A minibinder for a rhodanese-like domain

The target is a rhodanese-like domain-containing protein from the Terrabacteria group: MLASYEEVKATVEQQANASAVLIDSRSHDRYAGKVEPIDRIAGHIPGAVNYFWKEGLTDGTFKDSDMQRERFAAMNIDQPVIVYCGSGITATPNYIALKQAGYQHVKLYAGSYSDWISYPDNSVE

The starting binder has 89 residues: MKKFKWSLEILHKTPNSKLSTLTIKDEDGNIVALAFYGYSKEKGPEFGSFANNPERIEKVLEKLKDVEFPSVEIVEEAFDEEGIDHEKI

Structure prediction before any mutation:
Amino acid sequence: MLASYEEVKATVEQQANASAVLIDSRSHDRYAGKVEPIDRIAGHIPGAVNYFWKEGLTDGTFKDSDMQRERFAAMNIDQPVIVYCGSGITATPNYIALKQAGYQHVKLYAGSYSDWISYPDNSVE
Amino acid sequence: MKKFKWSLEILHKTPNSKLSTLTIKDEDGNIVALAFYGYSKEKGPEFGSFANNPERIEKVLEKLKDVEFPSVEIVEEAFDEEGIDHEKI
């Protein structure tokens, strides 16, 4: 299930009233704006929380459902979630991990950070 | 015998951009491999995968890494060529 750019933008604009959680699947250093080897603007989509997609693995093995649920435990299981990364590809492990953990409303923003920053009026954090 | 279950999800497919994920599970429903495919006009094809399980599943993923974009038929052929019992879910 995909989230459109408009859906993500509405989520950003709703902030405290937003029903959906934005998940940035990139490394912490890219999320924090410390390193940006690919995109022109460092940072993350405003309001996004960071869950690096590699943390869905343990010793190269995909975590089981209980481990993924514990990993995402700060979010209510019924919360809508939108995952993104730099270009959409490495958000797919988190997309699967959230569904494995039992989240019912998981969407992937395929354009991801690269698409977000292509709009000149969008801010980053 | 031991049968692997799999699902292919096409998340996004346009002439300029494609995205999919292949999930492989053991008979108990545990994820034993995941592959993800992307394509964009600017970057070309991209592939990533990991496997938790025997060399046979890694050989299936090896057959799949060079395809531009997967299909049900391509995945079925990769399993069949390795002689691995499988079921699409």

The site is a largely hydrophobic patch on the target, formed by helical residues W53, I89, T92, P93, Y95, I96 and K99, loop residues such as L2 and F62, and strand residue L108. The binder meets it with four strands and nearby loops. All structures and outcomes here come from computational predictions of the interface, not from measurements.

Each round alters the best design so far, called the reference. Replaced residues are always the binder's, and the residues they touch are the target's.

1. Problem: In strands 3 and 4, G38 grazes I89, K43 grazes S87, and F50 rests against W53, L57 and F62. What do G38S, K43N and F50N do? Solution: Predicted affinity falls, and the starting design remains the reference. The variant has no reliable pose, but asparagine is probably too small and polar to cover this aromatic patch.

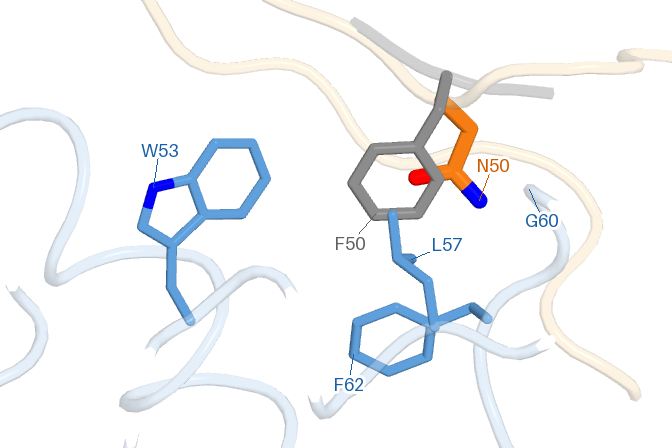
F50N overlaid on the reference pose near W53, L57 and F62, with the old side chain gray, the new one orange and target residues blue. Dashes in these pictures mark polar contacts in a single prediction; the text counts only contacts that most of the models share.

2. Problem: Loop residue I31 shares the target's F62 with F50, while K43 lies at the fringe. How do I31Y, K43V and F50E fare? Solution: Computed binding goes down sharply, leaving the pose uncertain. Burying a charge among hydrophobic side chains could be costly, though the other replacements may contribute.

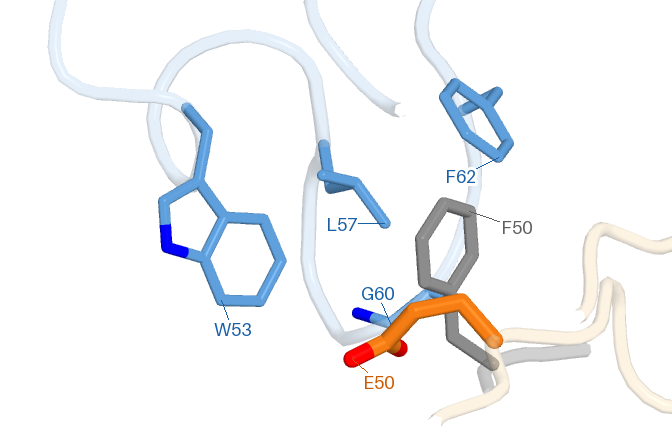
F50E beside the target's W53, L57 and F62.

3. Problem: L19, on strand 2, contacts I89, T92 and L108; I31 meets F62; and F36, on strand 3, covers I89 and P93. What follows from L19H, I31F and F36I? Solution: Predicted affinity falls, with no dependable placement. Histidine adds polarity and the other two change shape, so several contacts may suffer together.

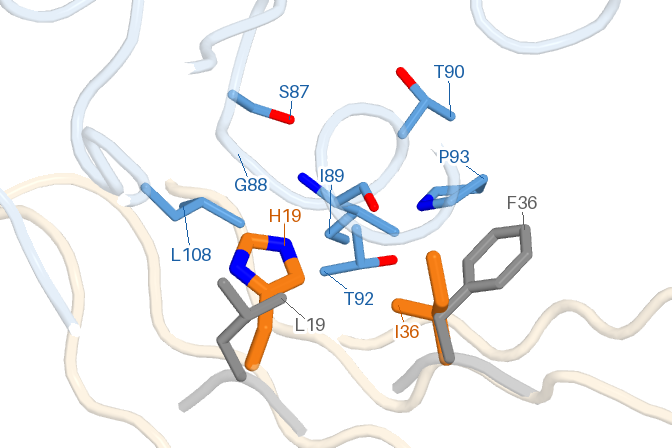
F36I and L19H overlaid on the reference pose near I89, T92, P93 and L108.

4. Problem: L34, on strand 3, lies against F62, P93 and I96, while L19 and strand 4's E46 both touch I89. What about L19A, L34A and E46F? Solution: Computed binding goes down, and the pose is unresolved. Two alanines probably leave gaps that a ring elsewhere cannot fill.

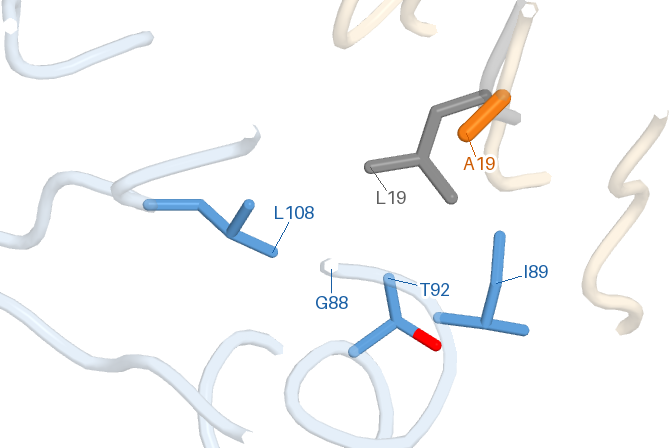
L19A near the target's I89, T92 and L108.

5. Problem: F50 covers W53, L57 and F62, and loop residue N52 touches T61 and hydrogen-bonds to F62's backbone. What happens with F50K and N52Y? Solution: The pair lowers predicted affinity and yields no trustworthy pose. Lysine brings charge to a hydrophobic patch, and tyrosine may be unable to reproduce asparagine's short hydrogen bond.

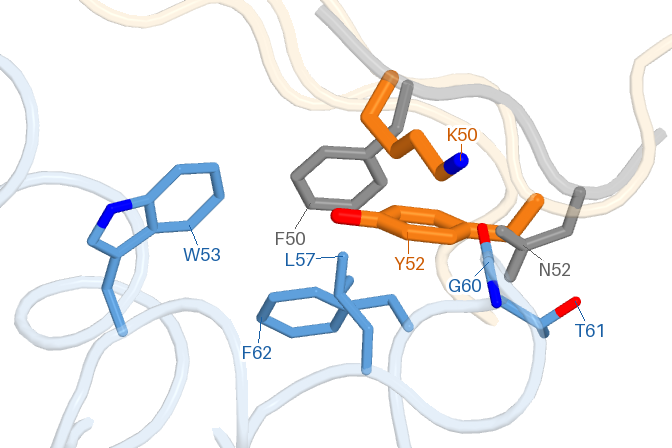
N52Y and F50K overlaid on the reference pose near W53, T61 and F62.

6. Problem: E9, on strand 1, packs against and hydrogen-bonds to Y95 and forms a salt bridge with K99. Strand 2's T23 brushes I96, and F36 covers I89 and P93. How do E9Y, T23F and F36Y compare? Solution: Predicted affinity falls steeply, with no settled pose. Tyrosine cannot form the salt bridge, and the added bulk may crowd the helix.

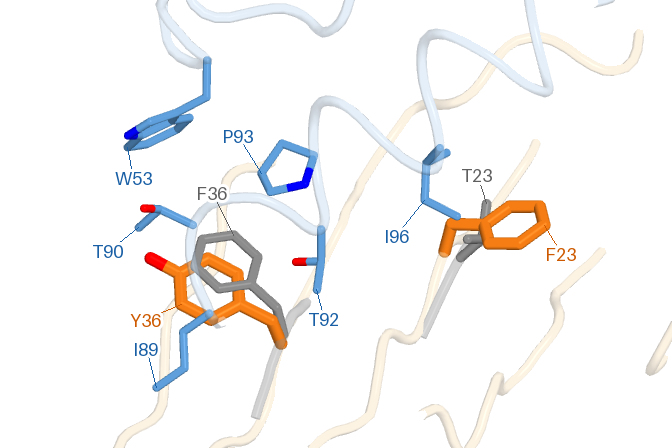
F36Y and T23F near the target's I89, P93 and I96.

7. Problem: L19 sits against I89, T92 and L108, and loop residue A51 skims G60. What comes of L19I and A51G? Solution: Predicted affinity rises, making this the reference. I19 now meets L2, while G51 lightly touches L57, G60 and F62. The binder's L34 and F36 gain T92 and F50 gains I89, although F36 loses P93, F50 loses L57 and N52 loses T61. The sheet appears to settle differently, and neither replacement can take sole credit.

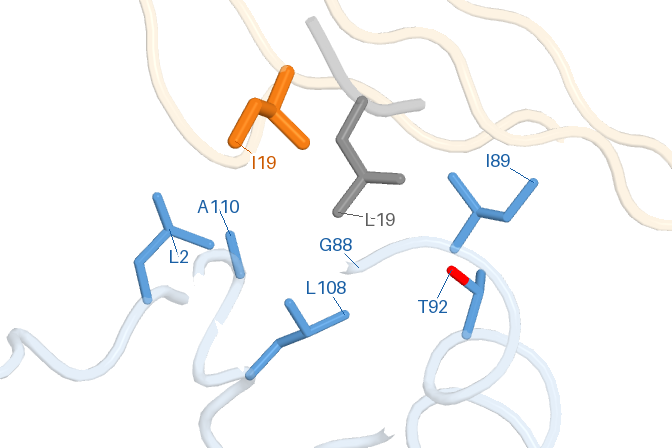
L19I among the target's L2, I89, T92 and L108.

8. Problem: Along strand 4, F47 has no steady contact, G48 grazes I89, and F50 now nestles among W53, I89, T90 and P93. What do F47N, G48E and F50H bring? Solution: Computed binding goes far down, and the placement is unclear. Three polar side chains probably suit this nonpolar surface poorly, and losing F47 could also disturb the binder's fold.

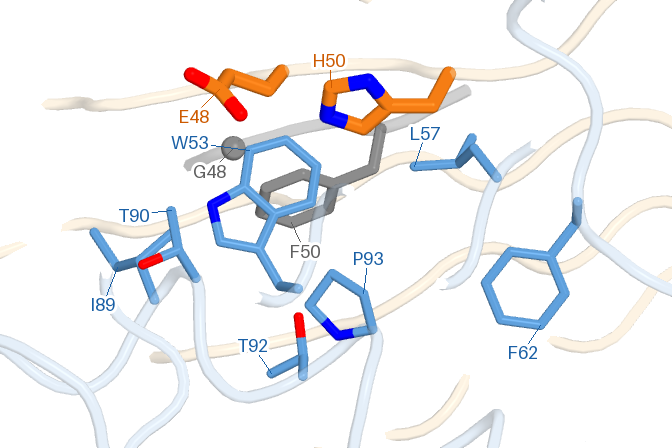
F50H and G48E near the target's W53, I89 and P93.

9. Problem: E9 holds Y95 and K99, I19 touches L2, and G48 lies close to I89. What is the effect of E9D, I19Y and G48F? Solution: There is a large fall in predicted affinity, without a credible pose. Aspartate keeps the charge but may lack the reach, while two new rings may not fit.

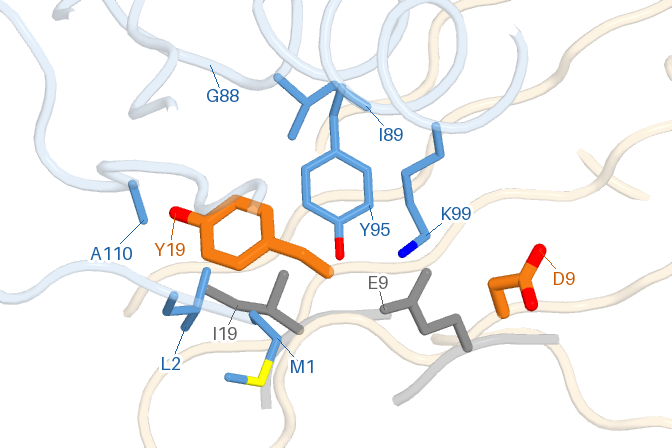
I19Y and E9D near the target's L2, Y95 and K99.

10. Problem: Strand 1's L11 contacts M1, L2 and Y95; F50 meets W53, I89, T90 and P93; and N52 lies against G60, with a backbone hydrogen bond. How do L11I, F50Y and N52D perform? Solution: Predicted affinity falls. Y50 hydrogen-bonds to T92 and I89's backbone, and D52 keeps G60. However, I11 trades M1 and L2 for L108, I19 loses L2, and L34 and F36 lose T92. The new hydrogen bonds apparently fail to repay the lost packing.

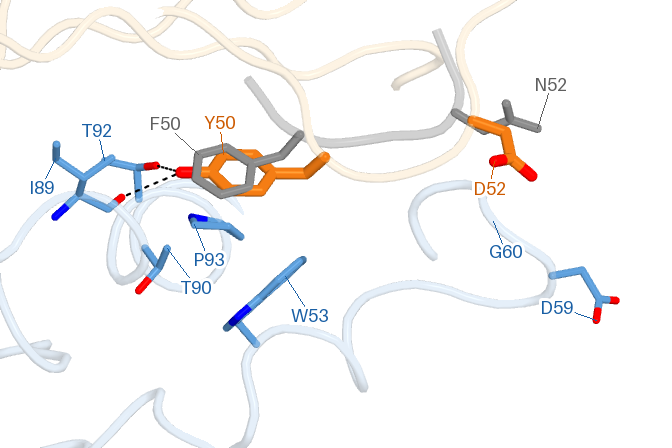
F50Y and N52D near the target's W53, G60, I89 and T92.

11. Problem: I31 touches F62, and F36 rests on I89 and T92. What results from I31V and F36M? Solution: Computed binding goes down a long way. V31 retains F62 and M36 adds P93, but L34 loses F62 and T92, and I19 exchanges L2 for L108. Flexible methionine may support the surrounding packing less well than a rigid ring.

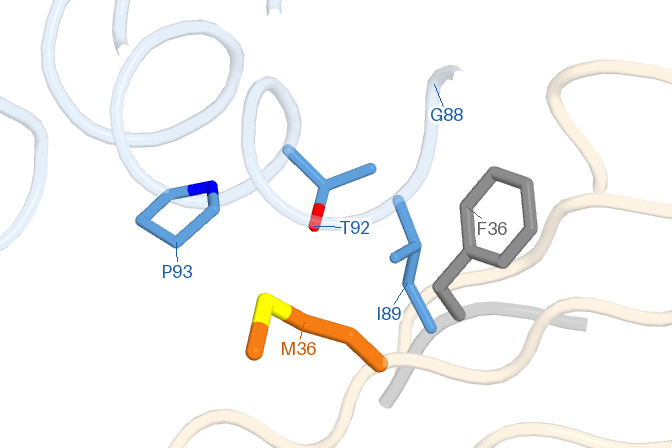
F36M beside the target's I89, T92 and P93.

12. Problem: E9 pairs with K99 and Y95, T23 brushes I96, and I31 leans on F62. Where do E9R, T23N and I31T lead? Solution: Predicted affinity falls heavily, and no pose is convincing. Arginine would put a positive charge beside K99, while threonine offers F62 less hydrophobic surface.

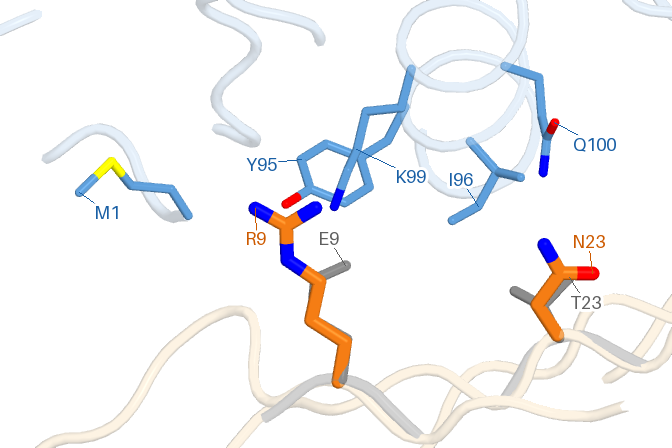
E9R and T23N overlaid on the reference pose near Y95, I96 and K99.

13. Problem: F36 and E46 both contact I89, F36 also meets T92, and G51 skims L57, G60 and F62. What do F36N, E46L and G51Y change? Solution: Computed binding goes down markedly, with the pose in doubt. Asparagine likely covers I89 poorly, and tyrosine may crowd the loop.

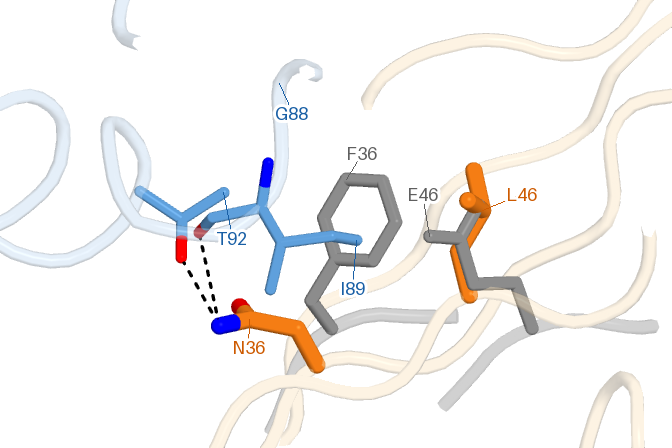
F36N and E46L near the target's I89 and T92.

14. Problem: E9 engages Y95 and K99, L34 spans F62, T92, P93 and I96, and F36 covers I89 and T92. What about E9L, L34S and F36M? Solution: Predicted affinity falls a great deal, and the binder cannot be reliably placed. Losing both the salt bridge and a central hydrophobic side chain is a plausible cause.

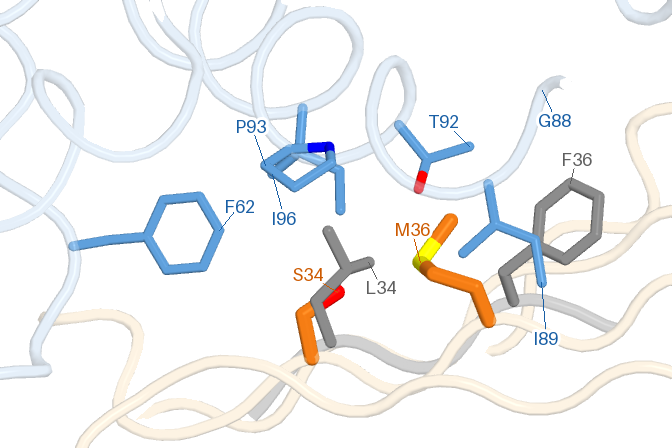
F36M and L34S near the target's F62, I89, P93 and I96.

15. Problem: E9 contacts Y95 and K99, F50 fills the space by W53 and P93, and G51 lies near G60. How do E9F, F50G and G51V turn out? Solution: Down goes computed binding, by a wide margin and with no firm pose. Glycine would empty the ring's space, while the salt bridge also becomes impossible.

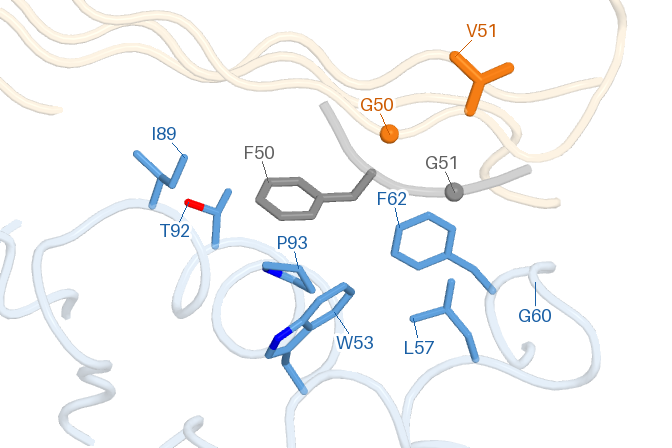
F50G and G51V overlaid on the reference pose near W53, G60 and F62.

16. Problem: H12, on strand 1, touches L2, and L34 sits among F62, T92, P93 and I96. What follows from H12P and L34K? Solution: Predicted affinity falls substantially, leaving the pose undetermined. Proline can disrupt a strand, and lysine would bury a charge; either could be responsible.

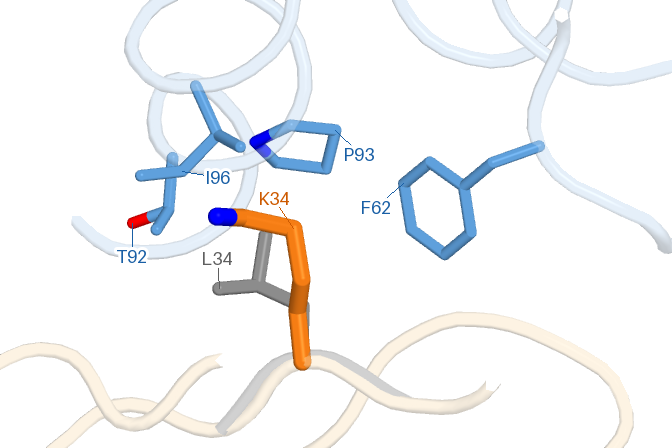
L34K overlaid on the reference pose near F62, P93 and I96.

17. Problem: T21, on strand 2, now contacts T92, I31 meets F62, and the binder's loop residue N53 has no steady partner. What do T21I, I31V and N53K do? Solution: Computed binding goes up, and all three enter the reference. I21 reaches T92, Y95 and I96, V31 adds Q100, and K53 stays free. The binder's E9 gains a hydrogen bond to M1's backbone. Isoleucine's broader hydrophobic cover of the helix is a likely contributor, though it is not tested alone.

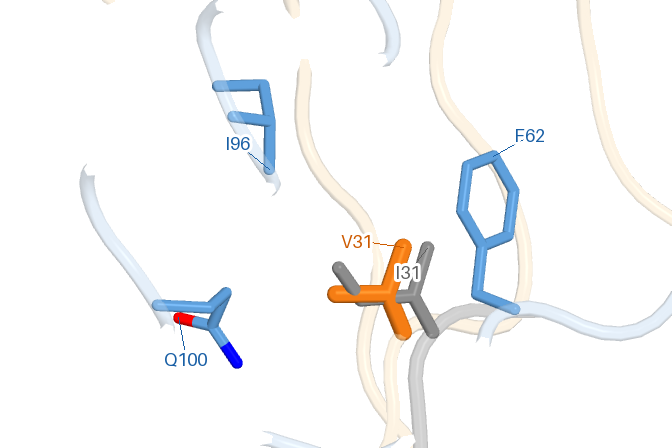
I31V near the target's F62, I96 and Q100.

18. Problem: V31 touches F62 and Q100, E46 rests on I89, and loop residue I84 makes no lasting contact. How do V31I, E46S and I84V fare? Solution: Predicted affinity rises, and this becomes the reference. I31 keeps both partners, S46 only grazes I89, and V84 stays off the target. The contacts do not explain the gain, though removing a charge beside I89 might help.

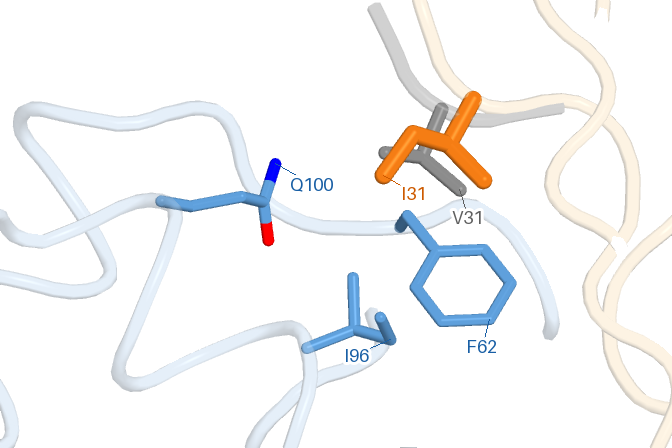
V31I near the target's F62, I96 and Q100.

19. Problem: I31 now meets F62 and Q100, and F36 rests on I89. What do I31V and F36M do in this setting? Solution: Computed binding goes down sharply, so the reference stands. V31 loses Q100, while M36 touches G88, I89 and T92. Since I31V is part of round 17's gain, methionine is the likelier culprit, despite its wider reach.

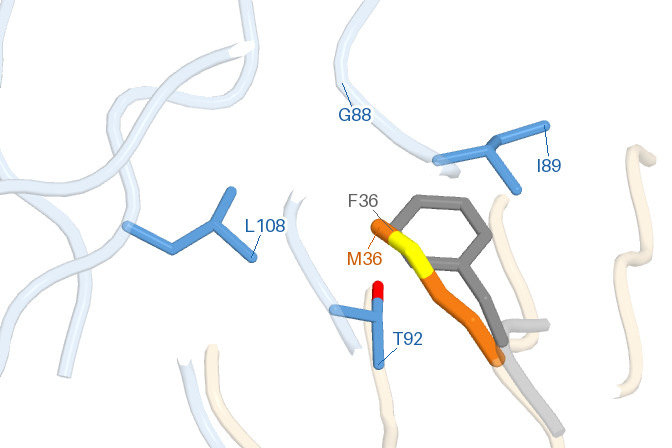
F36M near the target's G88, I89 and T92.

The best design comes from round 18 and carries L19I, T21I, E46S, A51G, N53K and I84V. Its modelled interface is confident, and its predicted affinity is far above the starting design's: MKKFKWSLEILHKTPNSKISILTIKDEDGNIVALAFYGYSKEKGPSFGSFGNKPERIEKVLEKLKDVEFPSVEIVEEAFDEEGVDHEKI

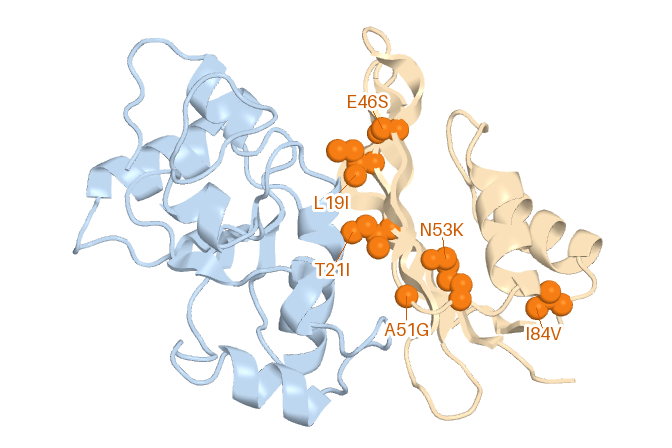
The final complex, with the target pale blue, the binder pale orange and side chains that differ from the start as orange spheres.

For this target, the predictions favor a hydrophobic sheet face with polar contacts at its edges. The binder's F50 sits among W53, F62, I89, T90 and P93, and F36 covers I89, with phenylalanine preferred over every alternative tried at both. Aliphatic side chains do the rest of the main packing: L34 on F62, T92 and I96, I21 on T92, Y95 and I96, I31 on F62 and Q100, and L11 and I19 on L2, which H12 also touches. At the edges, glutamate at 9 suits M1, Y95 and K99, while N52 hydrogen-bonds to D59, G60 and T61 beside a compact G51.

The predictions disfavor charged, polar or tiny side chains at binder positions 34 and 50, methionine at 36, bulk at 48 or 51, and any tested substitute for E9. Because replacements always come in groups, these preferences are inferences, and an added contact or hydrogen bond does not by itself promise higher predicted affinity.